# Tuning an antibody Fv against an HTH HARE-type domain

The target is an HTH HARE-type domain-containing protein from Bacteroidota.

Target sequence: MLNKLTLHEAIIEVLESKPGKKATTQEIASEINSKKLYIRKDKQQLPAYQVMMRTKLAKGRYHHLFDFMEPDIVKLKNIYTLK

Starting Fv, numbered sequentially along each chain: VH: QVQLVQSGAEVKKPGSSVKVSCKASGGSLDDYEYGWVRQAPGQGLEWVGSVYFGNGYTNYARKFQGRVTITADKSSNIAYMELTSLRFEDTAVYYCARDSDELLKISNNEDYLAMDVWGQGTTVTVSS VL: QSALTQPPSASGSPGQSVTISCTGTYNNIGYSDYVSWYQQHAGKVPKLMIFEVSKRPSGVPDRFSGSKSGNTASLTVSGLQAEDEADYYCSSVDVKGTTLVFGGGTKLTVL

Co-folded model of the target and the binder:
Amino acid sequence: MLNKLTLHEAIIEVLESKPGKKATTQEIASEINSKKLYIRKDKQQLPAYQVMMRTKLAKGRYHHLFDFMEPDIVKLKNIYTLK
Amino acid sequence: QVQLVQSGAEVKKPGSSVKVSCKASGGSLDDYEYGWVRQAPGQGLEWVGSVYFGNGYTNYARKFQGRVTITADKSSNIAYMELTSLRFEDTAVYYCARDSDELLKISNNEDYLAMDVWGQGTTVTVSS
Amino acid sequence: QSALTQPPSASGSPGQSVTISCTGTYNNIGYSDYVSWYQQHAGKVPKLMIFEVSKRPSGVPDRFSGSKSGNTASLTVSGLQAEDEADYYCSSVDVKGTTLVFGGGTKLTVL
Repeated sequence: MLNKLTLHEAIIEVLESKPGKKATTQEIASEINSKKLYIRKDKQQLPAYQVMMRTKLAKGRYHHLFDFMEPDIVKLKNIYTLK
Repeated sequence: QVQLVQSGAEVKKPGSSVKVSCKASGGSLDDYEYGWVRQAPGQGLEWVGSVYFGNGYTNYARKFQGRVTITADKSSNIAYMELTSLRFEDTAVYYCARDSDELLKISNNEDYLAMDVWGQGTTVTVSS
Repeated sequence: QSALTQPPSASGSPGQSVTISCTGTYNNIGYSDYVSWYQQHAGKVPKLMIFEVSKRPSGVPDRFSGSKSGNTASLTVSGLQAEDEADYYCSSVDVKGTTLVFGGGTKLTVL
């Protein structure tokens, strides 16, 4: 079943409501799960490490959207927040 | 089916450089990460690094940071791995590899490289 | 030294089961489910047998199974066949190094 949001879109939605537009990967995953913004194919809870993979690693595909601050903080980039 | 065909065997002297190529054919190439794995004689598999064809993003194993450069040429569908300041310990078979679309259909995460498509390997021998 | 520890060898008779372990740390095996297993026959390129701890690519028989507990992943080969004789390598994402890491390999012998 297809989600209405991609994982990176769900992460954006969470971060847009946060002070400084940043949060930990655990906080992001928890909110995505509680609000059901993105549901895995196997219907299990989204773990924090998948947020980290999409934002930090992901073949660099999403580095234009996110800054990663070690060890686990994701921040939405300023260019996206101006849209 | 995507196929990965690598350049031929190389014999190099210590202190020199080698550039191994990996040509992808038989599908779209832009949305894929290409990994490089080496295997010294009688030894195990060792991660070298990767490149994403879409934007050229690279990720290098710490051991190779500063000596390796991995690039992608989208116009020719070729990934390259260049290793500099060669040592005898760099003698190995160097593989390129990537995931397939079939693998991605059953994965819960598209961001992790599981390598089910492999090149034939390129033997690099460092000898004086 | 390999980042992930595997026994150097394992063996079993045809029809038996064997389990190969892969021990890492909380920064790799213990951190995520991004764990894979590769089979390599002598002189051949590696073949992906298991990914995401326990998933099988198409064409891999269901007698190959994977699991993990804590910092240790396991590959179990049931109903051993002669063609299962090969080297087996585990692999994981390592978040400290932001790369993939491999185990040292296990030579599986079918007796």

All structures and binding outcomes here are computed predictions, not measurements.

## 1. Heavy Y112->D

Heavy Y112, in CDR-H3, makes no steady contact with the target. With aspartate there, predicted recognition is intact, and the starting design remains the incumbent. The new residue also finds no partner, which probably explains the indifference.

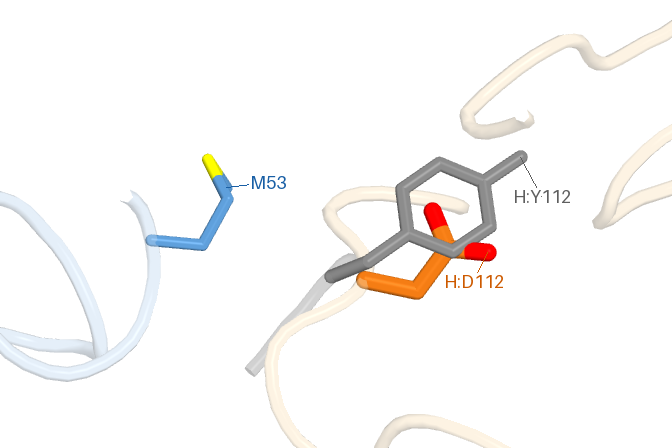
Heavy Y112->D near target M53, with the old side chain gray, the new one orange and the target blue. In every panel, a dashed line is a polar contact in that particular model; the discussion ignores those that don't recur across predictions.

## 2. Heavy N55->D + light Y31->T

Heavy N55, in CDR-H2, grazes target K59, G60 and R61, while light Y31, in CDR-L1, rests against target Y49 and M52. The variant is predicted to be a worse binder and is dropped. Its pose is uncertain. Threonine may be too short to replace the ring, but the new charge could also be responsible.

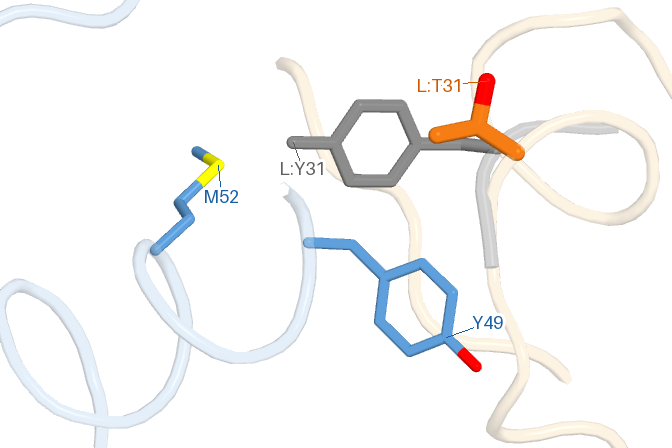
Light Y31->T, overlaid on the incumbent's pose, with target Y49 and M52.

## 3. Heavy N55->Y + heavy D111->Y

Heavy N55 lies at the edge of the interface. Heavy D111, in CDR-H3, sits against target M53, R54 and A58 and forms a salt bridge with R54. Carrying both tyrosines, the binder is expected to attach far less firmly, so neither stays. No reliable pose emerges; lost charge pairing and added bulk are both plausible causes.

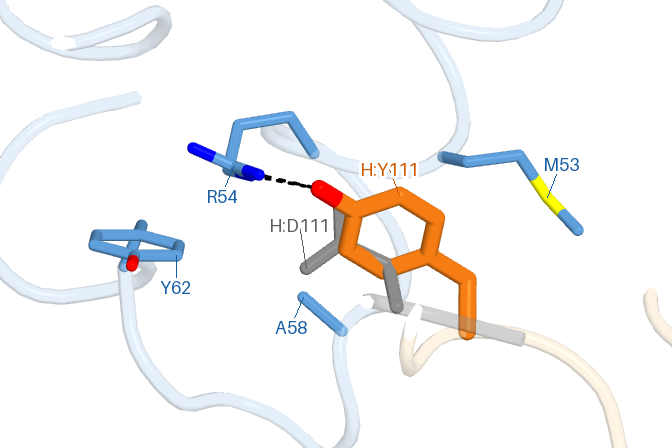
Heavy D111->Y with target M53, R54, A58 and Y62.

## 4. Heavy Y57->L + light Y31->F

Heavy Y57, in CDR-H2, covers target K59, G60 and H63, and light Y31 meets target Y49 and M52. The pair is predicted to leave binding about unchanged and is not adopted. Leucine keeps K59 and G60 but misses H63, while phenylalanine keeps both its partners. Neither hydroxyl appears essential.

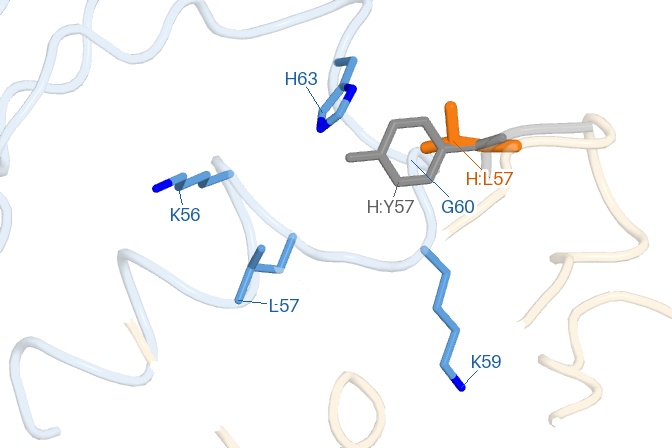
Heavy Y57->L with target K56, L57, K59, G60 and H63.

## 5. Heavy N55->S + heavy D111->V

These replace heavy N55, beside target K59, and heavy D111, the partner of target R54. In predicted binding, the advantage goes to the incumbent. Serine hydrogen-bonds to the K59 backbone, but valine only brushes K59, and contacts shift elsewhere. Losing the acid's bridge to R54 is the likelier cause, though it is not isolated.

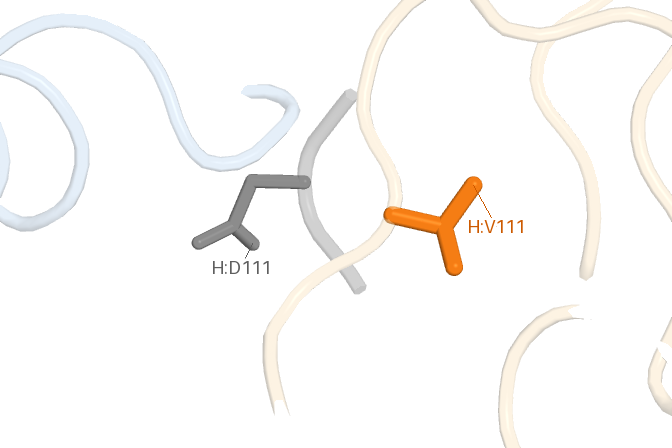
Heavy D111->V, with the old binder overlaid on the new pose and no target residue near enough to draw.

## 6. Heavy A114->I + light Y34->F

Heavy A114, in CDR-H3, has no steady target contact; light Y34, in CDR-L1, leans on target Y49 and M53. The pair is predicted to make a better binder and becomes the incumbent. Neither new residue steadily touches the target, so direct contacts do not explain the gain. The loops may settle differently: heavy N55 now bonds to the target K59 backbone, and light T98 reaches target L57.

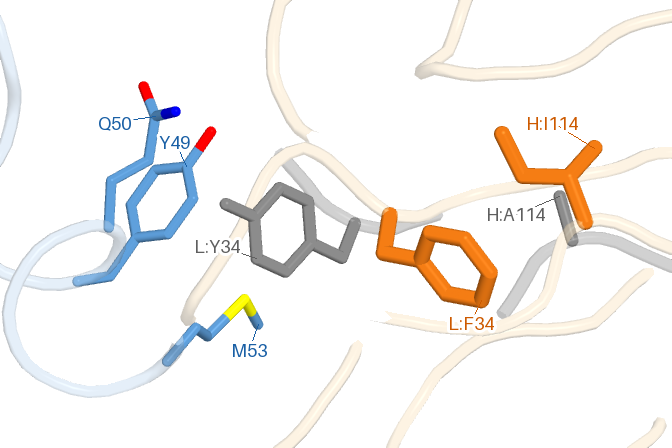
Light Y34->F + heavy A114->I with target Y49, Q50 and M53.

## 7. Heavy S107->N + heavy D111->R

Heavy S107 hydrogen-bonds through its backbone to target K41, and heavy D111 pairs with target R54. Predicted recognition is far poorer, and the variant is discarded. It has no dependable pose. Arginine would bring positive charge to an already basic patch, making repulsion a reasonable suspect, although the asparagine may contribute.

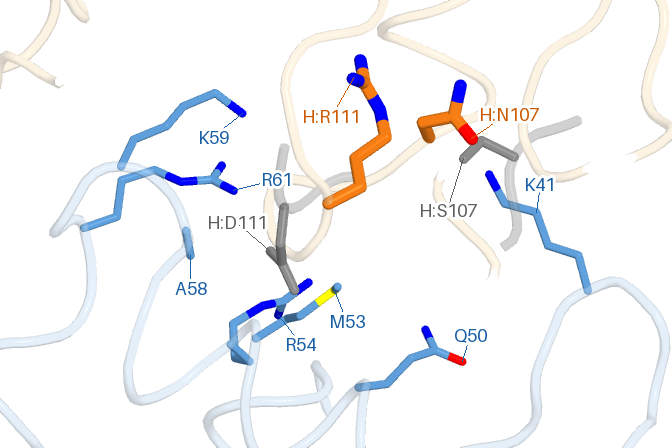
Heavy D111->R + heavy S107->N, overlaid on the incumbent's pose, with target K41, Q50, M53, R54, A58, K59 and R61.

## 8. Light V95->F

Light V95, in CDR-L3, touches target M52. The variant is predicted to bind better and takes over as incumbent. Phenylalanine reaches target M53 and L57, while light D33 loses a backbone hydrogen bond to target Y49. The larger ring probably covers this greasy helical surface more fully than valine can.

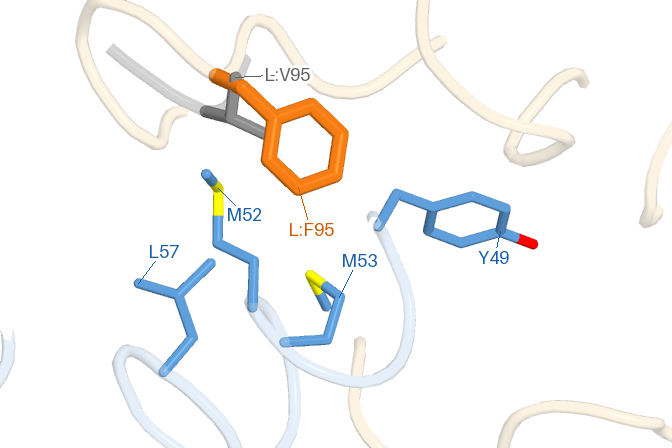
Light V95->F with target Y49, M52, M53 and L57.

## 9. Heavy N108->D + light T98->S

Heavy N108, in CDR-H3, nestles against target R40 and D42 and hydrogen-bonds to D42 and Q50. Light T98, in CDR-L3, contacts target L57. With both substitutions, the binder is expected to hold less firmly, and the incumbent stays. Serine finds a hydrogen bond to target K56, but the aspartate sits near target D42, where like charges probably repel.

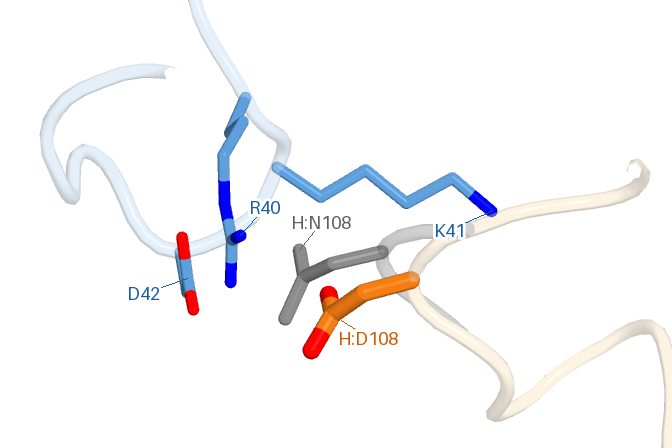
Heavy N108->D with target R40, K41 and D42.

## 10. Light Y31->R + light T98->S

Light Y31 lies against target Y49 and M52, and light T98 against target L57. Computed binding is essentially unchanged, so the pair is not kept. Arginine retains only M52, and serine again bonds to target K56. A long side chain may partly stand in for the ring, or a gain may offset a loss.

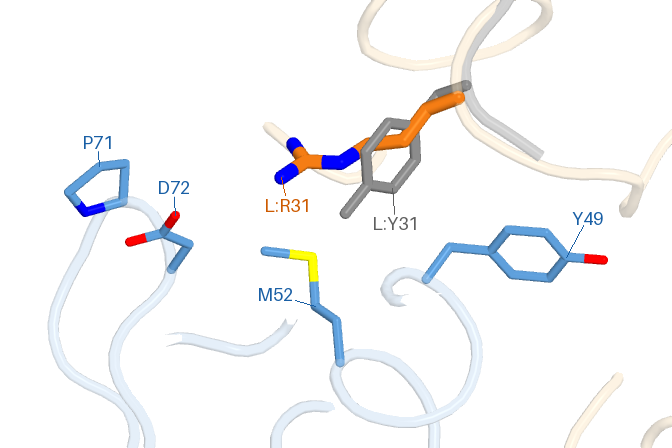
Light Y31->R with target Y49, M52, P71 and D72.

## 11. Light V93->M + light T98->S

Light V93, in CDR-L3, has no steady target contact in the incumbent, while light T98 touches target L57. The predicted advantage goes to the variant, which becomes the incumbent. Serine bonds to target K56, and methionine has no steady partner. That bond also appeared in variants 9 and 10, so the gain may need methionine's help in shaping the loop.

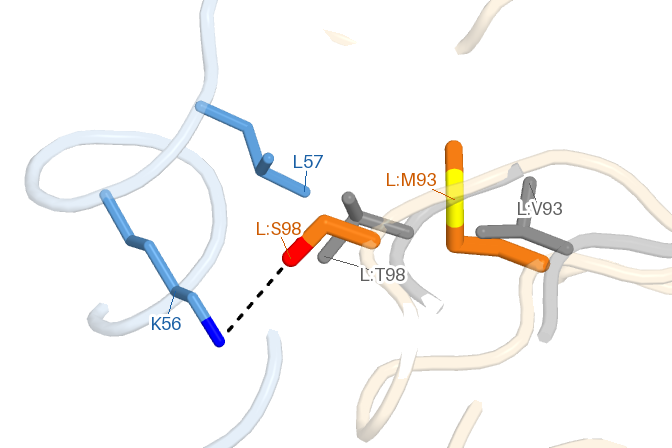
Light T98->S + light V93->M with target K56 and L57.

## 12. Heavy N108->D

Heavy N108, which hydrogen-bonds to target D42 and Q50, now changes alone. The substitution is predicted to leave a poorer binder and is rejected. Aspartate gains a salt bridge to target R40 but sits close to D42, and heavy S107 loses its backbone bond to target K41. A neutral amide apparently suits this mixed-charge loop better.

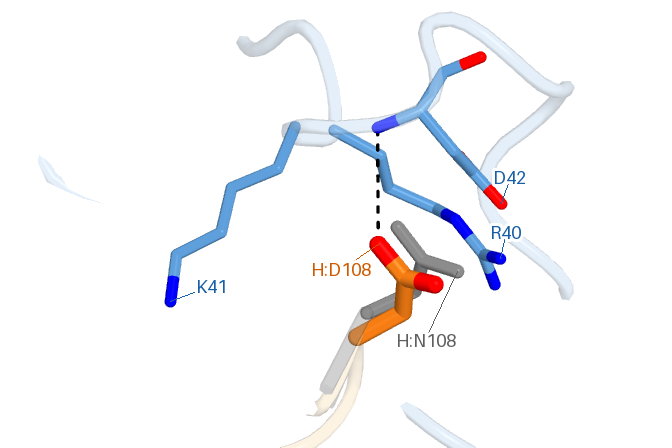
Heavy N108->D with target R40, K41 and D42.

## 13. Light S32->R + light F95->Y

Light S32, in CDR-L1, touches target Y49. Light F95 lies against target M52, M53 and L57, with its backbone bonded to K56. Predicted recognition is much poorer, and the incumbent stands. Without a trustworthy pose, the cause is unclear: arginine might crowd Y49, or the hydroxyl might fit badly among nonpolar side chains.

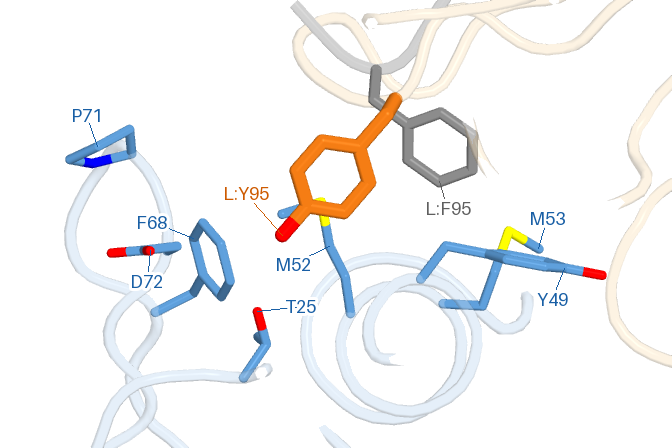
Light F95->Y, overlaid on the incumbent's pose, with target T25, Y49, M52, M53, F68, P71 and D72.

## 14. Light S32->G + light F34->Y

Light S32 contacts target Y49, and light F34, which here reverts to tyrosine, now rests on target M53. The variant is a better predicted binder and replaces the incumbent. Glycine only skims Y49, and tyrosine keeps M53. Light D33 regains its backbone bond to Y49, and light M93 reaches target L57. Glycine's flexibility may help CDR-L1 settle, but the two effects cannot be separated.

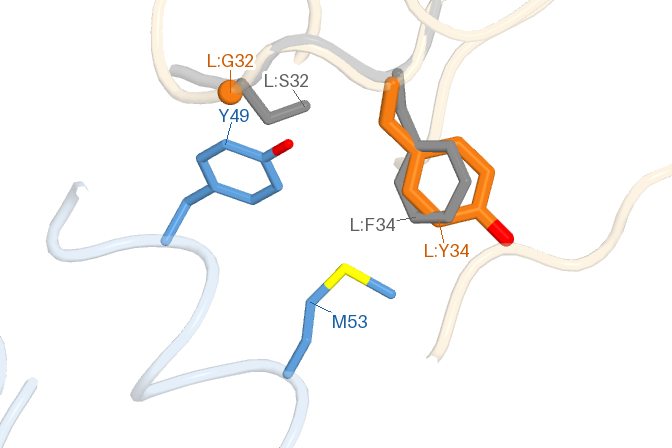
Light F34->Y + light S32->G with target Y49 and M53.

## 15. Light Y34->E

Light Y34 lies against target M53. Carrying glutamate, the binder is predicted to attach less firmly, so tyrosine stays. Glutamate hydrogen-bonds to target Y49 but leaves M53, and neighboring light Y31 loses target M52. A new polar bond seems poor compensation for that nonpolar contact.

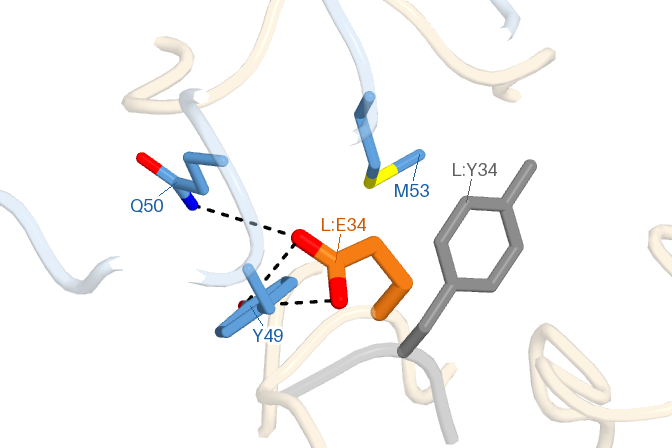
Light Y34->E with target Y49, Q50 and M53.

## The resulting design

Variant 14 is the best overall, with a confidently modelled interface and far better predicted binding than the start. It carries heavy A114->I and light S32->G + V93->M + V95->F + T98->S.

Final sequence: VH: QVQLVQSGAEVKKPGSSVKVSCKASGGSLDDYEYGWVRQAPGQGLEWVGSVYFGNGYTNYARKFQGRVTITADKSSNIAYMELTSLRFEDTAVYYCARDSDELLKISNNEDYLIMDVWGQGTTVTVSS VL: QSALTQPPSASGSPGQSVTISCTGTYNNIGYGDYVSWYQQHAGKVPKLMIFEVSKRPSGVPDRFSGSKSGNTASLTVSGLQAEDEADYYCSSMDFKGSTLVFGGGTKLTVL

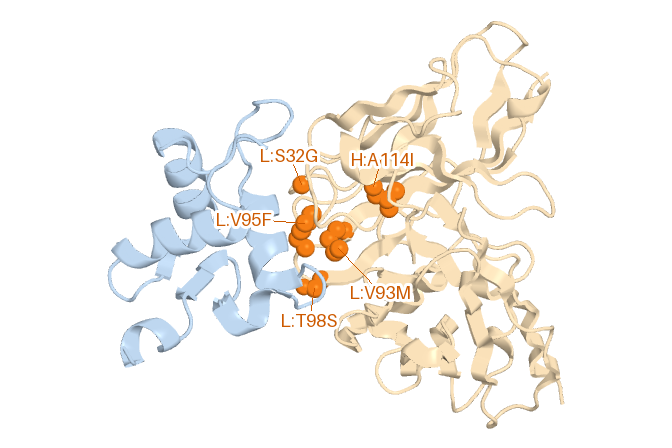
The final complex, with the target pale blue, the binder pale orange and side chains that differ from the start as orange spheres.

## What this target wants

The predictions favor nonpolar cover over target Y49, M52, M53 and L57. Phenylalanine at light 95 is the one gain shown by a lone substitution. Rings at light 31 and 34 accompany it, while glutamate at light 34 is disfavored. Methionine at light 93, glycine at light 32, serine at light 98 and isoleucine at heavy 114 each improved predicted binding only as half of a pair.

On the heavy chain, the models favor an acid at 111, facing target R54 and R61; every replacement fared worse, though always with a second substitution. Heavy 108 prefers neutral asparagine to an acid beside target D42, with the nearby CDR-H3 backbone holding target K41. Heavy E33, Y52, N55 and Y57 complete the interface around target K59. Arginine at light 32 combined with tyrosine at light 95 is best avoided.